Side-chain preferences of a minibinder against the truncated hemoglobin GlbO

A phenylalanine on a helix of GlbO, a bacterial group 2 truncated hemoglobin, marks the site examined here. Both helices of a 63-residue minibinder rest against its ring, and the surrounding surface mixes nonpolar patches with charged residues. All structures and binding effects described below are computed predictions, and none is a measurement.

Target sequence: MAAPENFYEAVGGEQTFHRIVGRFYELVAKDEVLRPLYPDEDLGAAEERLRMFLVQYWGGPHTYSMQRGHPRLRMRHVPFRIGPTERDAWLRCMRIAVDEADLSDAHRAVLWDYLQMAANSLVNSPTS

Starting binder sequence: MTEKEITEDMIAMKMERNNELEEELKENKGDEKRSAEIYSEMFDILRDMLYLMIYLAYLEENQ

Structure prediction before any mutation:
């Protein structure tokens, strides 16, 4: 079954995504596998981008799209690899962040299932 | 174009595609088969965007 029509509002809107993504990056900052993937001393830009994407993806404001101009390119080869070690660390950090967000059991299950499936699928996908 | 700019364009393209799919979903609520296809593509976008968000962050200090 697909997520509710406006899952963003159902889970508590922007405050919920601020909590989840903020906590996620607090954990990333201390994770020996993920931290080196983020060379910037300040993870704030990465946090803001992921939060704005997830907000838009789940039915919230389209702030990320409004801040970008028209794309000029189509699909391209992407050489950067994410393997099972990075996926596991990502899921470990994200699971804690989602579990701490005080969601209903139903909402937590939907959100986690989507994120877990996406991360697992990413490791099995070609990077082309 | 820099690798960062290319990655930003890929992200923007996928966000625009997801927006199109959201509108198609509203227009096809009664069509369960088409709705399932739309949700499947939106899932692929989620997967790709998780990767691209990490990659863009990696590029910002290495560019």
């Amino acid at each position: 079954m697909a997520a509710p029509e406006n899952f963003y509002e159902a889970v508590g809107g922007e405050q919920t995504f601020h909590r989840i993504v903020g906590r996620f990056y607090e954990l990333v900052a201390k994770d020996e596998v993920l931290r080196p993937l983020y060379p910037d001393e300040d993870l704030g830009a990465a946090e803001e981008r992921l939060r704005m994407f997830l907000v838009q993806y789940w039915g919230g404001p389209h702030t990320y799209s409004m801040q970008r101009g028209h794309p000029r390119l189509r699909m391209r080869h992407v050489p950067f690899r994410i393997g099972p070690t990075e996926r596991d660390a990502w899921l470990r950090c994200m699971r804690i962040a989602v579990d701490e967000a005080d969601l209903s059991d139903a909402h937590r299950a939907v959100l986690w299932d989507y994120l877990q499936m996406a991360a697992n699928s990413l490791v099995n996908s070609p990077t082309s | 174009m820099t690798e960062k700019e290319i990655t930003e364009d890929m992200i923007a393209m996928k966000m625009e595609r997801n927006n199109e799919l959201e509108e198609e979903l509203k227009e096809n609520k009664g069509d369960e088969k088409r709705s399932a296809e739309i949700y499947s593509e939106m899932f692929d976008i989620l997967r790709d965007m998780l990767y691209l968000m990490i990659y863009l962050a990696y590029l910002e200090e290495n560019q």

Each trial mutates the baseline, the best binder up to that point, and is compared with it. Mutated residues always belong to the binder.

Trial 1 introduces Ala12 to Leu and Ala57 to Arg, and the result is a large predicted decline in binding. Ala12 lies against target Pro71 and Ala57 against target Tyr38. Larger side chains may crowd these spots, but the variant has no reliable bound structure to show it.

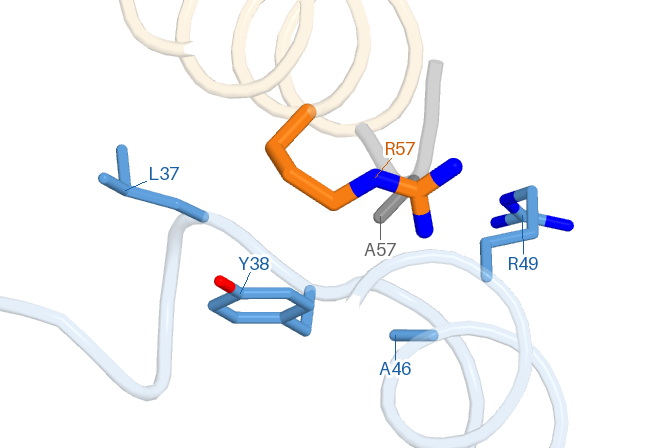
Ala57 to Arg near target Leu37, Tyr38 and Arg49, with the old side chain in gray, the new one in orange and target residues in blue. These views use one predicted model apiece and draw its polar contacts as dashes; some don't hold up in repeat predictions, and the text doesn't count them.

For the binder carrying Glu61 to Lys, in trial 2, predicted association is favored over the baseline. Glu61 holds a negative charge close to target Asp40. Lysine replaces that repulsion with a salt bridge, the likely source of the gain, and adds contacts with target Pro36 and Tyr38. Lys61 is carried forward.

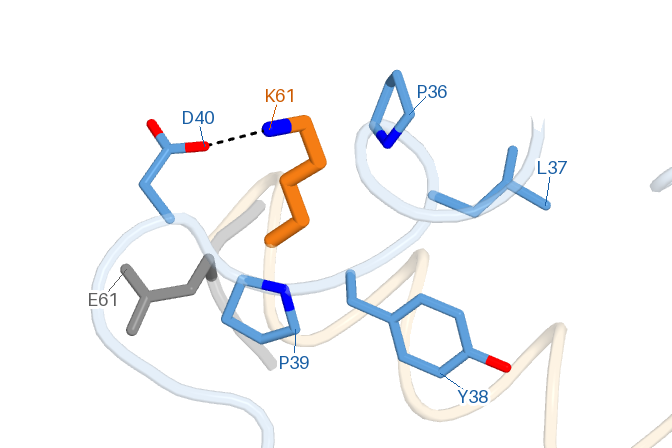
Glu61 to Lys near target Pro36, Tyr38, Pro39 and Asp40.

In trial 3, Glu8 to Asp with Asp9 to Pro is predicted to render the binder far less potent. Both original residues form salt bridges with target Arg68, and the variant cannot be placed with confidence. Aspartate has a shorter reach than glutamate, and proline may distort the first helix.

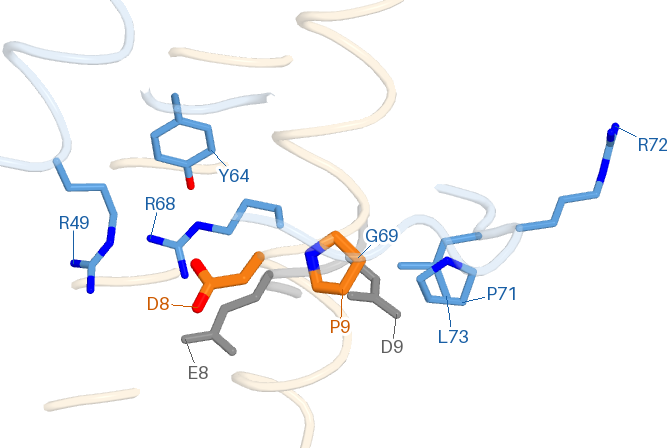
Glu8 to Asp and Asp9 to Pro near target Arg68, Pro71 and Leu73.

If Arg47 to Phe is engineered into the binder, as in trial 4, the target is expected to find it a much looser partner. Arg47 lies along target Ala118, Ser121 and Leu122, and this mutation alone leaves the binding mode uncertain. A rigid ring probably fits that helical surface less well than a flexible, charged chain.

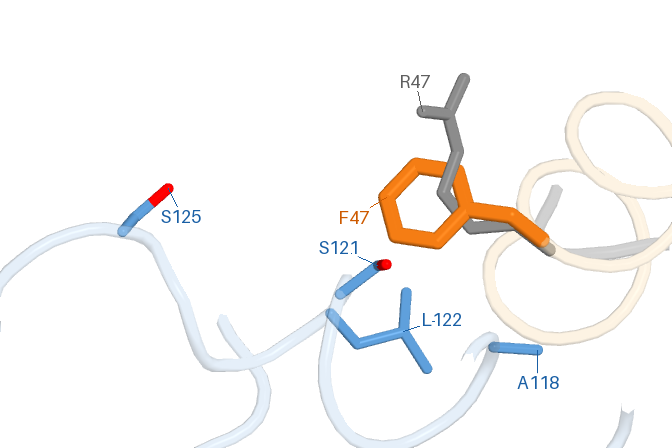
Arg47 to Phe near target Ala118, Ser121 and Leu122.

In silico, Leu56 to Glu with Lys61 to Phe, trial 5, should sharply lower affinity. The pair removes the leucine resting on target Arg49 and the charge that pairs with target Asp40. No dependable complex emerges, and either loss could contribute.

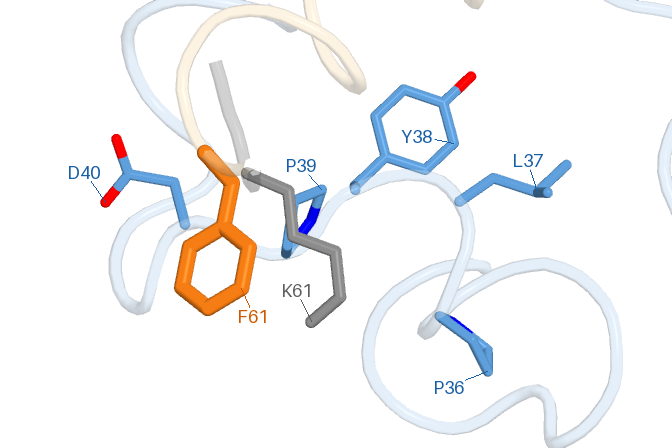
Lys61 to Phe near target Tyr38, Pro39 and Asp40.

Trial 6, Met13 to Gln with Leu52 to His, is predicted to be highly detrimental to binding. Met13 contacts target Pro71 and Met75, while Leu52 only grazes target Val78. Polar replacements may suit these nonpolar neighbors poorly, although their own contacts are unresolved.

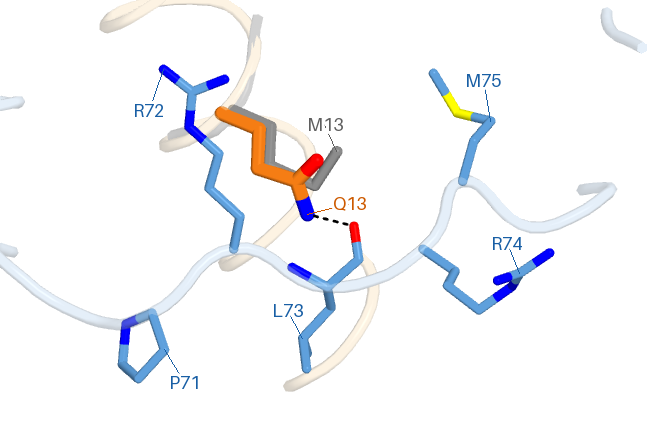
Met13 to Gln near target Pro71 and Met75.

Trial 7 introduces Leu50 to Arg and Lys61 to Gln, and modelled binding falls steeply. Leu50 sits against target Trp90 and Ala118, where a charge would probably be costly to bury, and glutamine cannot form a salt bridge with target Asp40. The variant settles into no clear position.

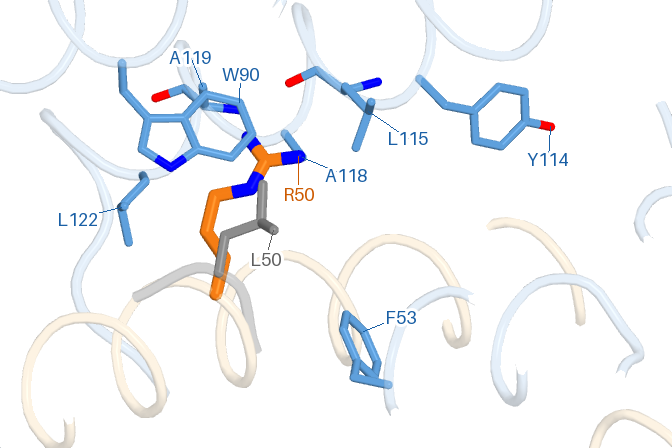
Leu50 to Arg, laid onto the baseline pose, near target Trp90 and Ala118.

With Met49 to Arg and Tyr51 to Phe, in trial 8, computed association is strongly disfavored. Arginine would bring a charge to where Met49 meets target Phe53. Phenylalanine lacks the hydroxyl that likely makes the hydrogen bond from Tyr51 to the backbone of target Phe80. The bound structure is uncertain, and the two effects cannot be separated.

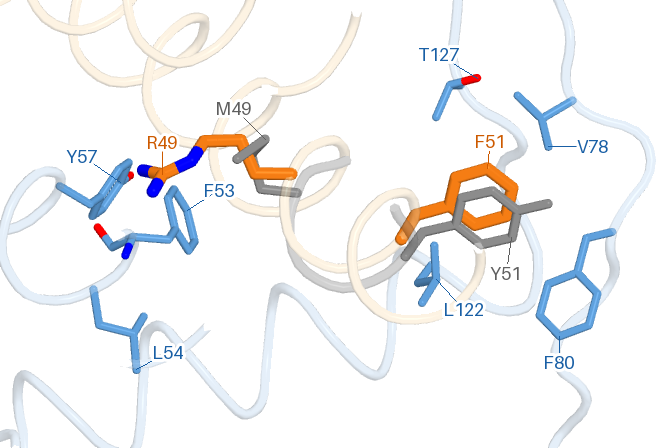
Met49 to Arg and Tyr51 to Phe, laid onto the baseline pose, near target Phe53 and Phe80.

In trial 9, Asp9 to Leu with Met15 to Trp is expected to leave the binder far less potent. Leucine cannot keep the salt bridge to target Arg68, and tryptophan may be too bulky for the space Met15 fills among target Phe53, Gln56 and Tyr64. No trustworthy structure is available to check either idea.

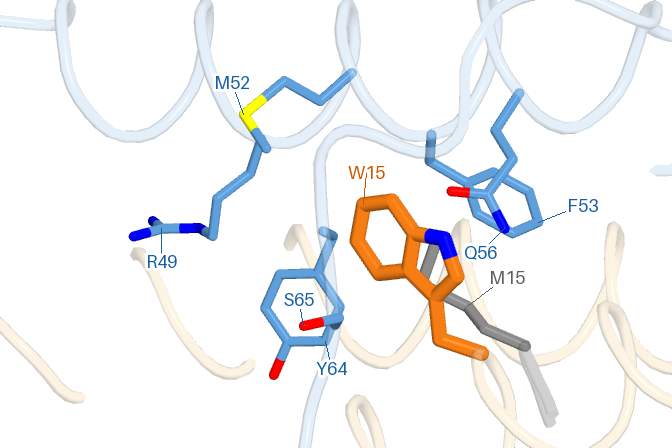
Met15 to Trp near target Phe53, Gln56 and Tyr64.

If Asp9 to Glu and Tyr39 to Arg are built in, as in trial 10, the binder is predicted to be an essentially unchanged partner. Glu9 touches target Leu73 but gives up the salt bridge to target Arg68, and Arg39 loses the tyrosine's contact with target Ala2. Those interactions appear dispensable, or are offset by new packing along the second helix. Neither mutation is kept.

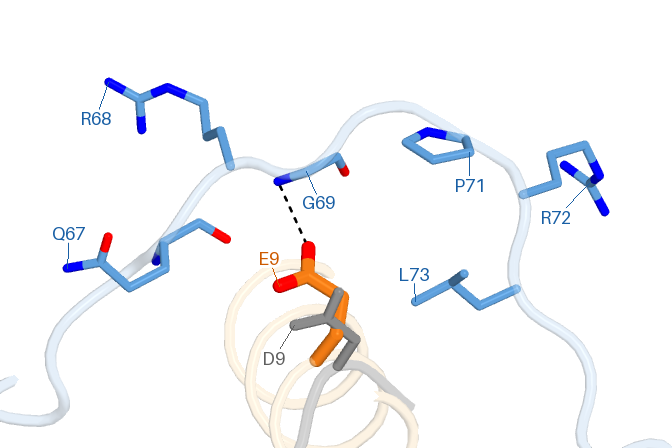
Asp9 to Glu near target Arg68, Pro71 and Leu73.

In silico, Ile6 to Leu, trial 11, should not appreciably alter affinity. Both isomers lie against target Leu73 and Arg76, which suggests that branching matters little here. The baseline retains Ile6.

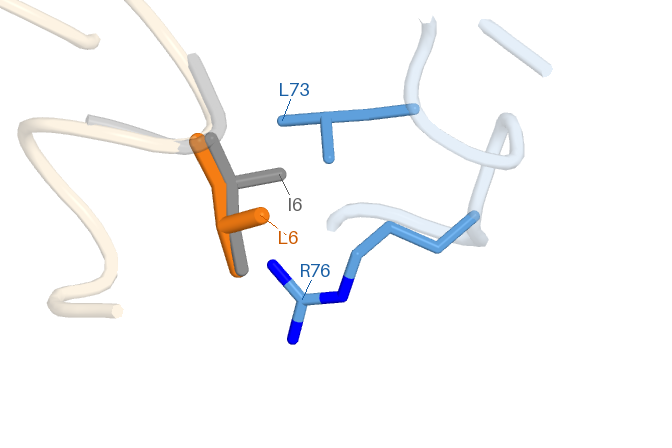
Ile6 to Leu near target Leu73 and Arg76.

Trial 12, Glu16 to Phe with Tyr51 to Ser, is expected to be very damaging to binding. Glu16 hydrogen bonds to target His70, and Tyr51 fits among target Val78, Phe80, Ile82 and Leu122. The variant's placement is unclear, but phenylalanine lacks the polar group for the first role and serine is probably too small for the second.

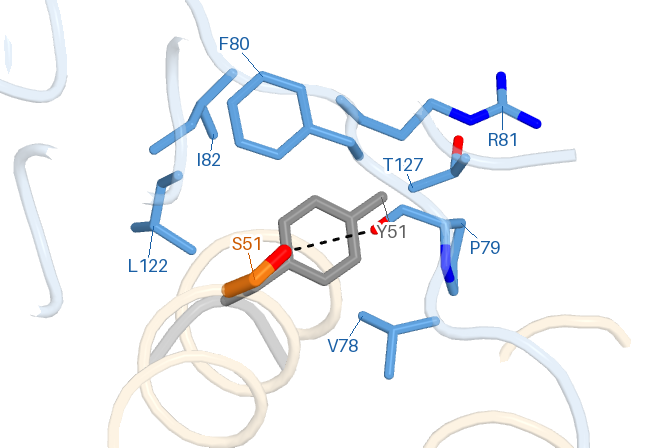
Tyr51 to Ser near target Val78, Phe80, Ile82 and Leu122.

Trial 13 introduces Ile6 to Tyr and Ile54 to Met, and predicted binding improves. Tyr6 keeps the contacts with target Leu73 and Arg76 and adds a hydrogen bond to the backbone of target Arg74. Met54 meets target Phe80 and Ile82 as isoleucine does, perhaps with a more adaptable fit. Either could supply the gain, and both enter the baseline.

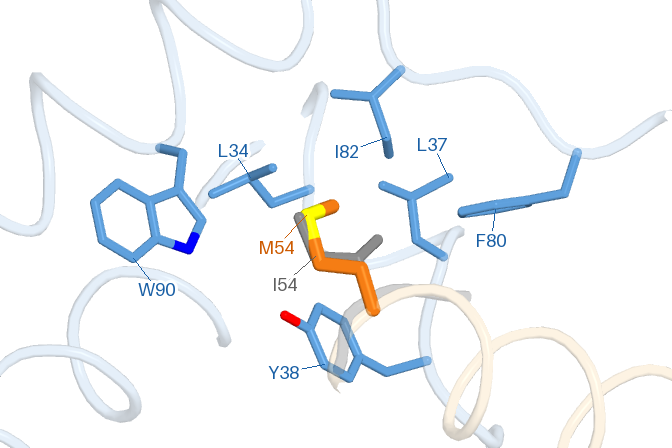
Ile54 to Met near target Leu37, Phe80 and Ile82.

For the binder carrying Arg47 to Tyr and Lys61 to Arg, in trial 14, modelled association is heavily disfavored. Tyr47 retains target Ala118 and Ser121 but loses target Leu122. Arg61 still lies along target Pro36 to Pro39, yet makes no salt bridge with target Asp40 despite its charge. The result is consistent with a poor fit for rings at position 47, although both mutations may contribute.

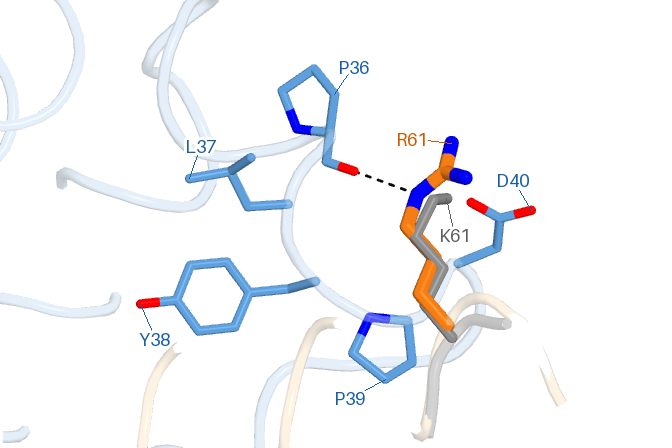
Lys61 to Arg near target Pro36, Pro39 and Asp40.

In trial 15, Met13 to Arg with Leu46 to Glu is predicted to make the binder much less potent. In this baseline, Met13 contacts target Arg72 and Leu73, so arginine could meet a like charge. Leu46 is surrounded by target Phe53, Tyr57, Tyr114 and Ala118, presumably a poor setting for a carboxylate. The new contacts cannot be assigned.

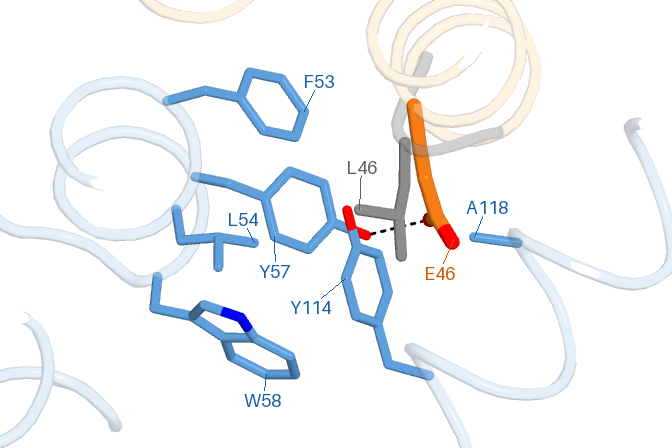
Leu46 to Glu near target Phe53, Tyr57, Tyr114 and Ala118.

If Met49 to Gly and Met53 to Leu are engineered in, as in trial 16, the target is expected to find the binder a tighter partner. Gly49 hardly reaches target Phe53, while Leu53 keeps the methionine's contacts with target Arg49, Leu50 and Phe53. Less bulk may let the helix seat better, though the contacts do not establish this. Both mutations are carried forward.

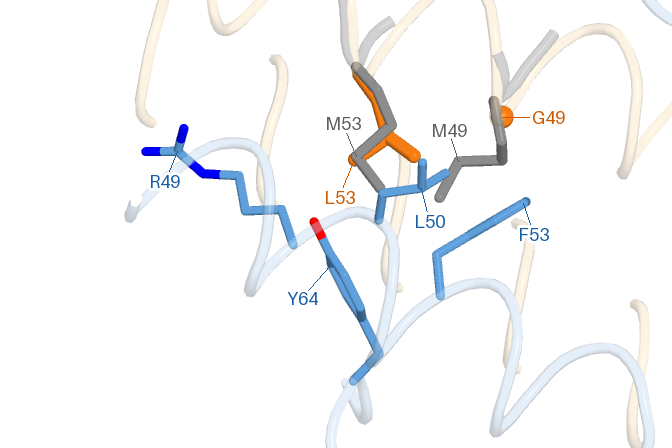
Met49 to Gly and Met53 to Leu near target Arg49, Leu50 and Phe53.

In silico, Ile45 to Tyr with Leu56 to Glu, trial 17, should greatly lower affinity. Position 45 only brushes the target before and after, and Glu56 gains a salt bridge with target Arg49. However, binder Lys61 loses its contacts with target Pro36 and Tyr38, and binder Glu60 comes near the like charge of target Asp40. This disturbance at the helix end may outweigh the new ion pair.

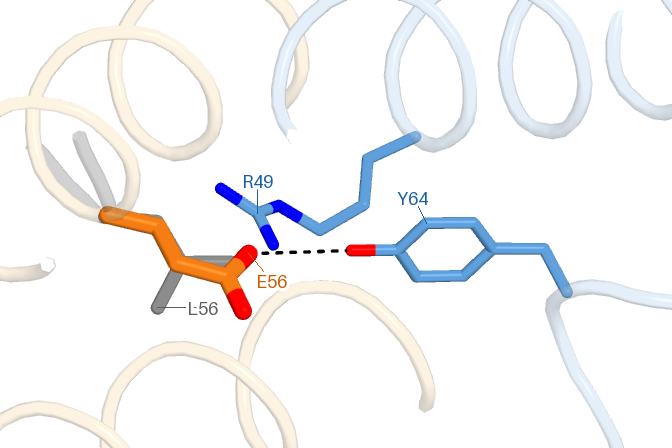
Leu56 to Glu near target Arg49 and Tyr64.

Trial 18, Ile11 to Trp with Ala12 to Met, is predicted to be roughly neutral for binding. Trp11 exchanges target Tyr64 for target Arg49, Met52 and Phe53, apparently an even trade, and position 12 stays at the fringe of the interface. The baseline is unchanged.

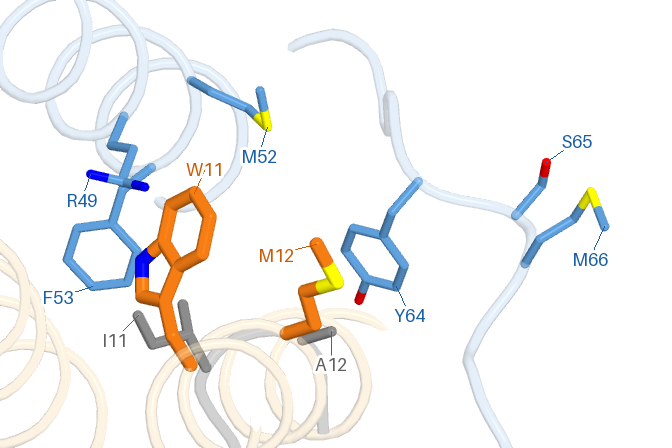
Ile11 to Trp and Ala12 to Met near target Arg49, Met52, Phe53 and Tyr64.

Trial 19 introduces Glu22 to His and Ala57 to Ser, and computed binding improves. Glu22 has no stable partner on the target, whereas His22 hydrogen bonds to the backbone of target Tyr57 and rests on target Trp58 and Gly59. Ser57 keeps the alanine's contact with target Tyr38. The added contacts offer a plausible explanation, but neither mutation is tested alone. Both are kept.

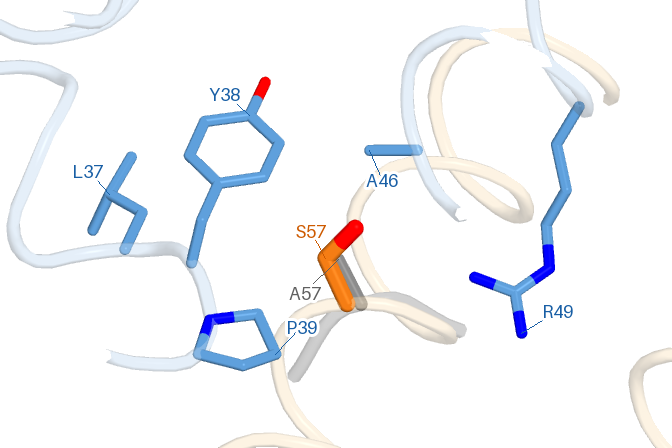
Ala57 to Ser near target Leu37, Tyr38 and Pro39.

The binder from trial 19 is the best overall, with a confidently modelled interface and far better predicted binding than the start. It carries Ile6 to Tyr, Glu22 to His, Met49 to Gly, Met53 to Leu, Ile54 to Met, Ala57 to Ser and Glu61 to Lys.

Final binder sequence: MTEKEYTEDMIAMKMERNNELHEELKENKGDEKRSAEIYSEMFDILRDGLYLLMYLSYLEKNQ

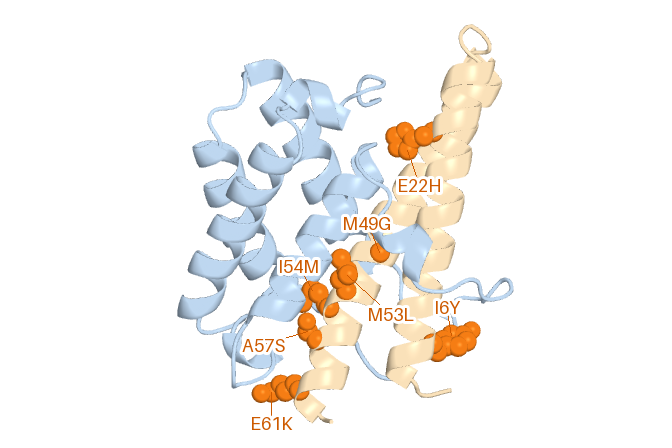
The final complex, with the target in pale blue, the binder in pale orange and the side chains that differ from the start as orange spheres.

Against GlbO, the predictions favor a largely nonpolar face on the binder's second helix. Leucines at 46, 50 and 53 cover the patch around target Phe53, Tyr57 and Trp90, while Tyr51 and Met54 cover target Phe80 and Ile82. Small residues suit binder positions 49 and 57. The clearest preferences, each backed by a single mutation, are lysine over glutamate at 61, opposite target Asp40, and arginine over phenylalanine at 47. On the first helix, the favored designs keep methionines at 13 and 15 and reach the target backbone with hydrogen-bonding rings, Tyr6 and His22.

The predictions disfavor aromatic rings at binder position 47. With less certainty, because the mutations come in pairs, they also disfavor charges at 46, 49 and 50, polar residues at 13, glutamate at 56, large replacements at 15 and 57, proline within the first helix and the loss of Tyr51. A new salt bridge does not by itself ensure better predicted binding, and seems most useful when the packing around it is preserved.